# Fitting a helical minibinder to a SWIM domain surface

A protein surface that mixes greasy side chains with charged and polar ones poses a problem for a binder, which has to cover the first kind without stranding the second away from water. The target here, a zinc finger SWIM domain protein from Candidatus Parvarchaeota, offered such a mixture across its strands, loops and a helical stretch. All structures and outcomes described here were computed, and none was measured in a laboratory.

Target sequence, possibly one domain of the protein: MEIKILEDKDLKKDEKLYIKGIRLTNSVKIDYKTQKHVSFLVQGDNELHNVMYFDEKPQDKKWQCDCKWYTLQDKLCSHIIAVNLAVKNGKLKID

Starting 66-residue binder: NKMTERQRERYFMFLFAKNKKKYKKYSEEEIKEMFVKELIEEVKDEFDLSEEEAEEIFDEFKKANQ

The predicted pose of the binder on its target:
Amino acid sequence: MEIKILEDKDLKKDEKLYIKGIRLTNSVKIDYKTQKHVSFLVQGDNELHNVMYFDEKPQDKKWQCDCKWYTLQDKLCSHIIAVNLAVKNGKLKID
Amino acid sequence: NKMTERQRERYFMFLFAKNKKKYKKYSEEEIKEMFVKELIEEVKDEFDLSEEEAEEIFDEFKKANQ
């Protein structure tokens, strides 16, 4: 599948989250891939967070995270931003 | 191509975390029944499985988390 990254205007909407996303980008790893989704791990302050890309979901539900910011607010979090930047930069390898 | 048991567990925990807000409205017994049904349907759709195959994977998860 081809991963569709978010637009810069969406990634940069909240400057503080964007800056935090930049700082987390190097921690991003691919956990696994299936035919329908990709699972990523991102190192937060004290724990790993799981970000997922769902290829067959509507655009507003393709990127999801297990962190409280995302799950409680349905808003883009720094972890999703970090994964988008990691994919955009071409630094991810399948392990 | 097969998910490890650890990766599968992360997927189930992800689905639970994703629906946490919805679960606040319901009793514990309602949550157990609703979560199981939703999990089975999500697994069927995401992995193109039959209901029997999805239930088998779910039973393996339950066994691992006794």

Each variant was built from the best design so far, called the template, and compared with it. Replacements are always in the binder.

## Helix 1 and the target's strands

The first variant combined Q to Y at position 7, F to M at position 14 and D to A at position 48. It ranked lower, and the prediction could not place it reliably. In the template, Q7 hydrogen-bonded to the backbone of target D31, F14 lay against target N50, M52, F54 and Q64 to D66, and D48 formed a salt bridge with target K36. Any of these could have mattered.

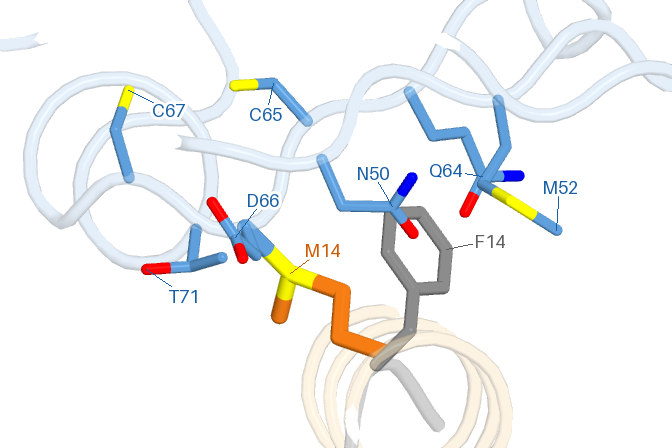
F to M at position 14 near target N50, M52 and D66, with the old side chain gray, the new one orange and target residues blue. In every panel, a dashed line is a polar contact in that particular model; the discussion ignores those that don't recur across predictions.

Y to W at position 11, A to V at position 17 and E to L at position 42 came out behind, with no dependable docking. Y11 had rested on target H37 and M52, and A17 on target D66, while E42 had no steady partner. Larger side chains at the two contact positions may have crowded the fit.

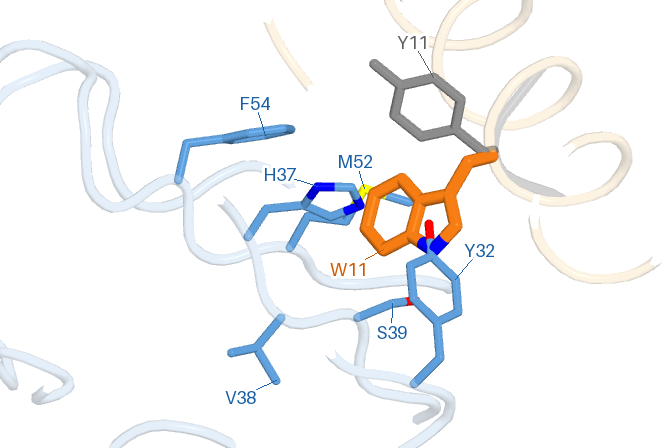
Y to W at position 11, overlaid on the template's pose, near target H37, M52 and F54.

F to I at position 14, D to K at position 45 and E to D at position 46 were predicted to destabilize the complex, whose geometry became uncertain. The backbone of D45 had hydrogen-bonded to target K36, and the side chain of E46 had reached target H37 for a hydrogen bond. Lysine beside lysine risks repulsion, and aspartate has less reach than glutamate, though neither effect was isolated.

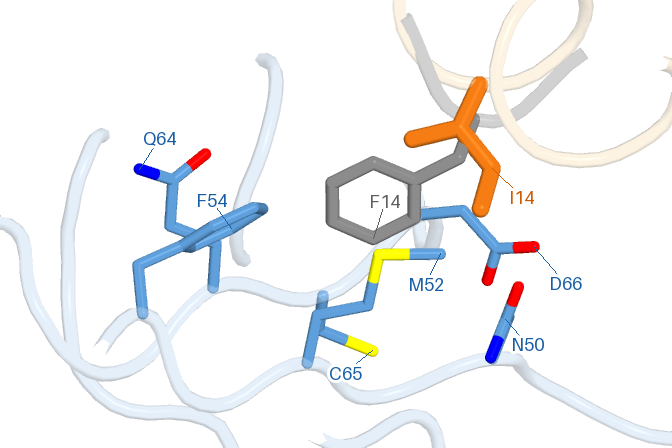
F to I at position 14, overlaid on the template's pose, near target M52, F54 and Q64.

A to H at position 17, K to S at position 18 and E to W at position 46 ranked lower and left the placement unresolved. Serine removed a positive charge near target K57, which might have helped, but tryptophan displaced the glutamate that had bonded to target H37.

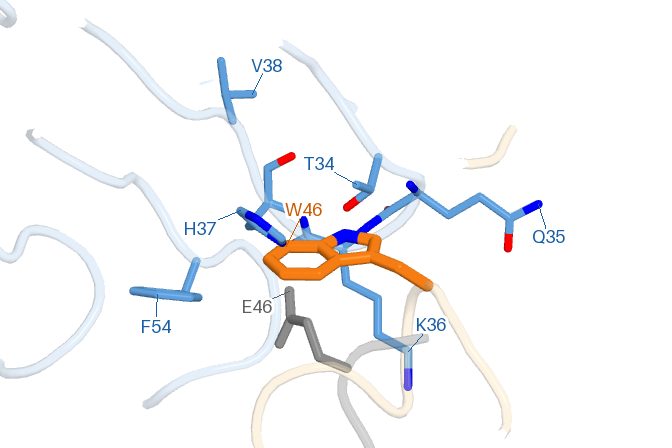
E to W at position 46, overlaid on the template's pose, near target K36, H37 and F54.

F to Y at position 14, alone, came out behind in the prediction. Adding just a hydroxyl left the binder without a trustworthy position, suggesting that the patch around target M52 lacked either room or a partner for it.

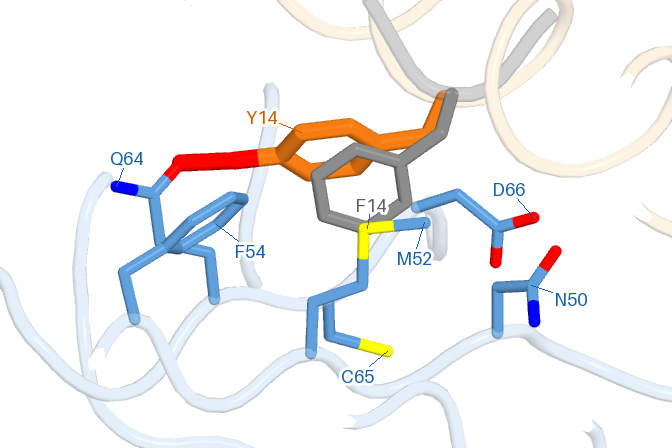
F to Y at position 14 near target N50, M52 and Q64.

## Position 18 and the neighboring turns

K to R at position 18 ranked higher and became the template. The positive charge remained near target K57, but arginine added a hydrogen bond to target Q64. Its longer reach and broad guanidinium group probably made that bond possible.

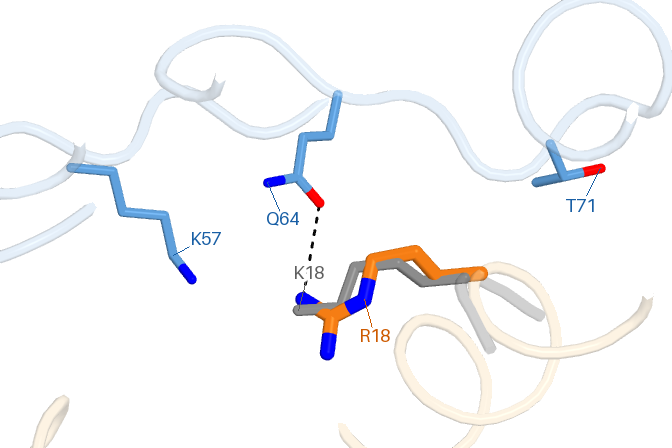
K to R at position 18 near target K57, Q64 and T71.

R to Y at position 10, F to Y at position 14 and R to T at position 18 fell far behind this template, and no clear binding arrangement emerged. The variant gave up the arginines that had salt-bridged to target D31 and hydrogen-bonded to target Q64, and it included a tyrosine that had already ranked lower alone.

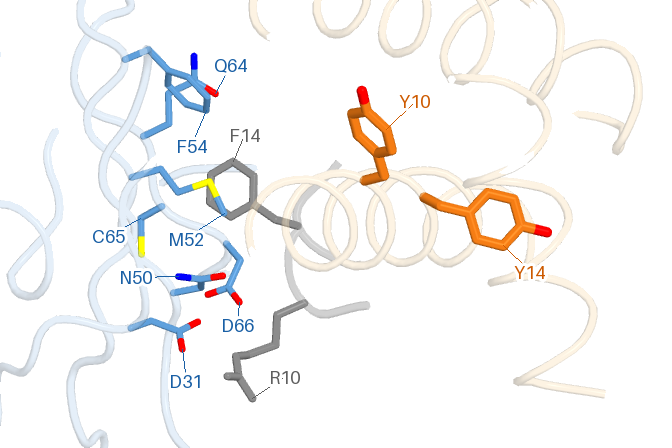
F to Y at position 14 and R to Y at position 10, overlaid on the template's pose, near target D31, N50 and M52.

Y to F at position 11, F to I at position 14 and R to K at position 18 ranked far lower, without a settled placement. Both rings that had covered target M52 changed, and position 18 reverted to the lysine that had not bonded to target Q64. The individual effects could not be separated.

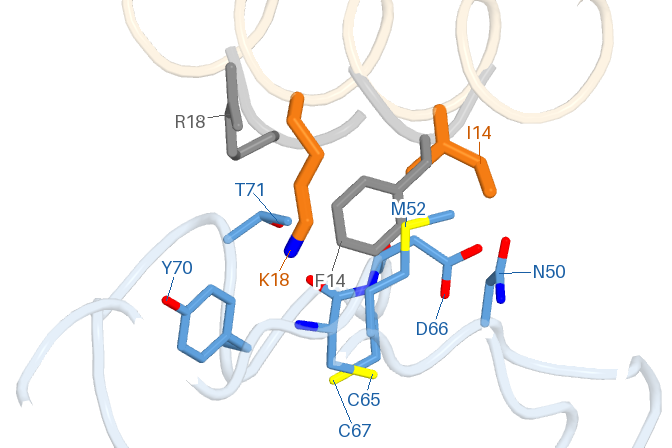
F to I at position 14 and R to K at position 18, overlaid on the template's pose, near target M52, D66 and T71.

F to V at position 14, A to I at position 17 and D to W at position 48 were predicted to destabilize the complex greatly. The docking was too uncertain to read, but valine offers much less surface than phenylalanine, and tryptophan cannot form a salt bridge with target K36.

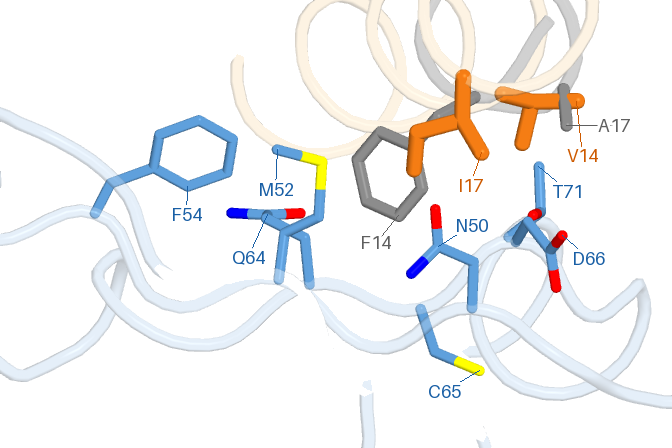
F to V at position 14 and A to I at position 17 near target M52, D66 and T71.

## Helix 2 and the flanks of the site

Q to H at position 7, A to F at position 17 and F to T at position 47 came out far behind, again with an unreliable placement. Binder F47 had only grazed target T34 and H37. The lost glutamine near target D31, or a bulky ring where alanine had met target D66, may have mattered more.

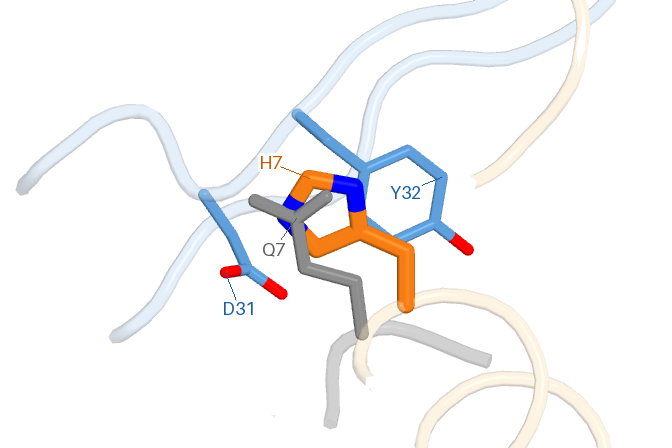
Q to H at position 7 near target D31 and Y32.

Y to W at position 11, F to T at position 14 and E to F at position 46 ranked far lower and yielded no credible arrangement. All three original residues had touched target H37 or M52, so the middle of the interface was probably disturbed from several sides.

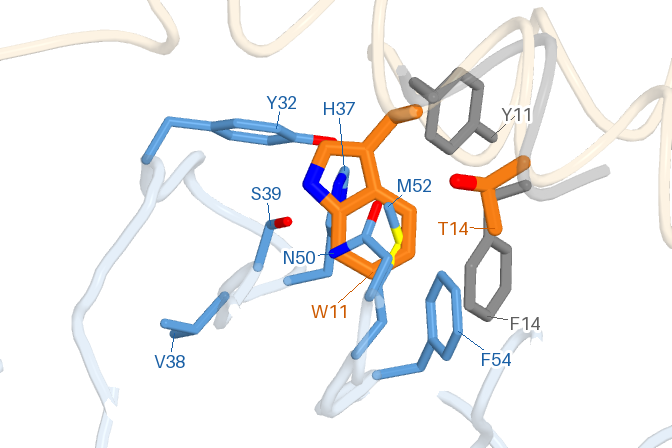
Y to W at position 11 and F to T at position 14, overlaid on the template's pose, near target H37, M52 and F54.

M to T at position 3, R to I at position 10 and E to Q at position 46 came out behind. Q46 kept the hydrogen bond to target H37, but position 3 lost target Y32, and position 10 lost target L41 and the salt bridge with target D31. The binder shifted, and D45 gained a salt bridge with target K36 while nearing the like-charged target E56. Losing its hold on helix 1's early turns plausibly cost the complex most.

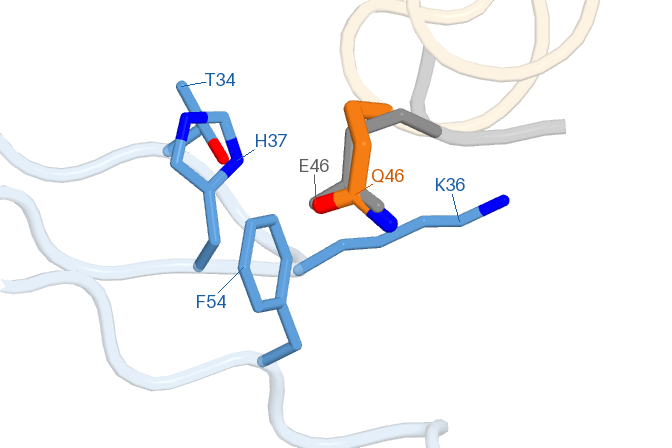
E to Q at position 46 near target K36, H37 and F54.

F to I at position 14, alone, ranked far lower, and the binder could no longer be positioned with any certainty. A branched side chain apparently could not substitute for the flat ring between target M52 and D66.

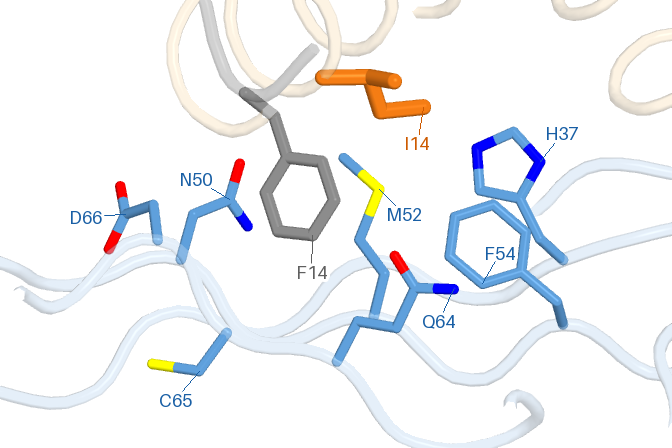
F to I at position 14, overlaid on the template's pose, near target M52, Q64 and D66.

R to A at position 8, K to I at position 21 and E to Q at position 46 came out far ahead, and all three entered the template. Position 8 had no steady contact before or after, and Q46 preserved the contacts with target H37 and F54. Where K21 had touched target L72, I21 nestled against target K68, T71 and L72. Binder Y11 also gained target F54 as F14 lost it, and Q7 lost its backbone hydrogen bond. Broader nonpolar contact at position 21 is an attractive explanation, but it was not tested alone.

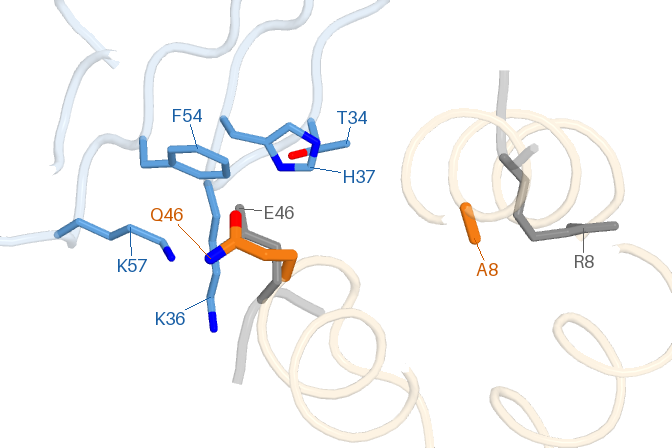
E to Q at position 46 and R to A at position 8, with target H37, F54 and K57.

## The contact face of helix 1

R to W at position 18 ranked far lower. In this template, R18 hydrogen-bonded to target Q64 and T71 and lay along target D66 and Y70. Tryptophan merely touched T71, suggesting that bulk could not replace a flexible hydrogen-bond donor.

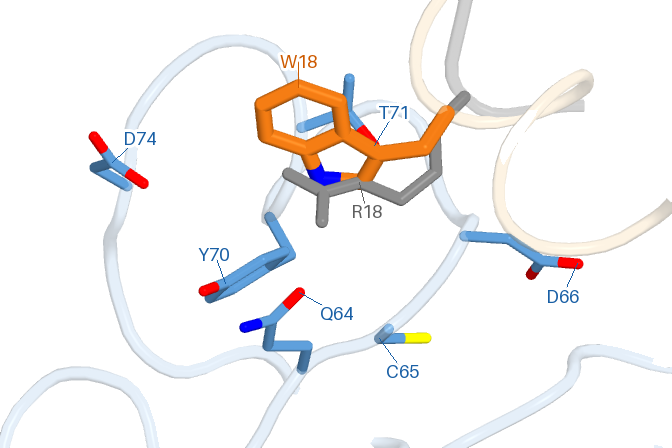
R to W at position 18 near target Q64, Y70 and T71.

F to I at position 14, tried on this template, was predicted to destabilize the complex substantially. Isoleucine still met target N50 and M52 but lost target Q64, C65 and D66. New hydrogen bonds from binder R10 and R18 did not compensate, which points to the ring's span as its useful feature.

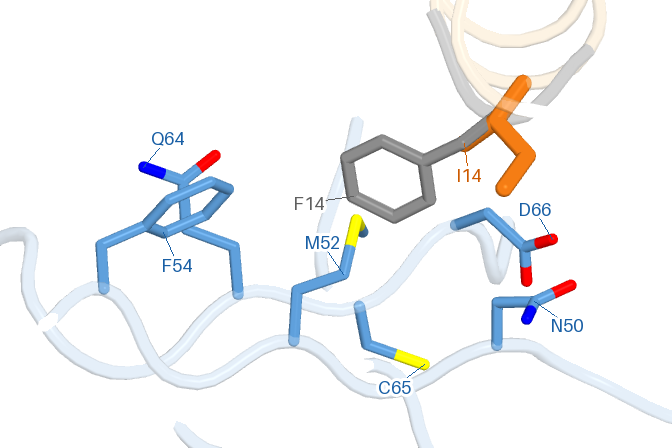
F to I at position 14 near target N50, M52 and Q64 to D66.

Y to F at position 11, I to L at position 31 and K to L at position 32 ranked higher and were carried forward. F11 kept tyrosine's contacts with target H37, M52 and F54, and neither leucine steadily touched the target. The contacts do not explain the gain. Shedding a hydroxyl or steadying helix 2 may have contributed.

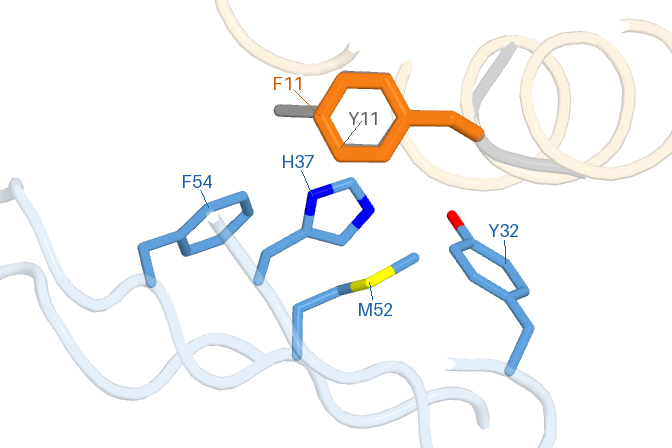
Y to F at position 11 near target H37, M52 and F54.

## What this surface asks of a binder

That variant was the best overall. It ranked far above the start, with a confidently predicted interface, and carried A8, F11, R18, I21, L31, L32 and Q46.

Final binder: NKMTERQAERFFMFLFARNKIKYKKYSEEELLEMFVKELIEEVKDQFDLSEEEAEEIFDEFKKANQ

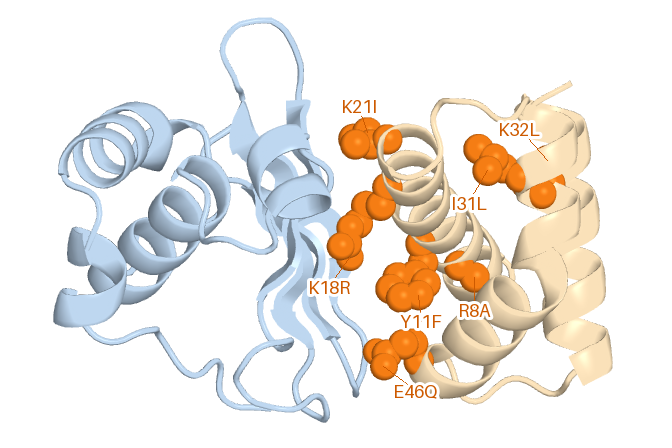
The final complex, with the target pale blue, the binder pale orange and side chains that differ from the start as orange spheres.

The predictions most clearly favored phenylalanine at binder position 14, spanning target N50, M52 and Q64 to D66, and arginine at position 18, hydrogen-bonding to target Q64. With support only from combined replacements, they also favored phenylalanine at position 11 over target H37, M52 and F54, isoleucine at position 21 against the target's helix, and glutamine or glutamate at position 46 for target H37. Binder R10 facing target D31, and binder D45 and D48 facing target K36, supplied complementary charges that looked worth keeping.

The predictions argued against isoleucine or tyrosine at position 14, and against tryptophan or a return to lysine at position 18. Enlarging position 11 or 17 appeared only in variants that ranked lower, although always alongside other changes.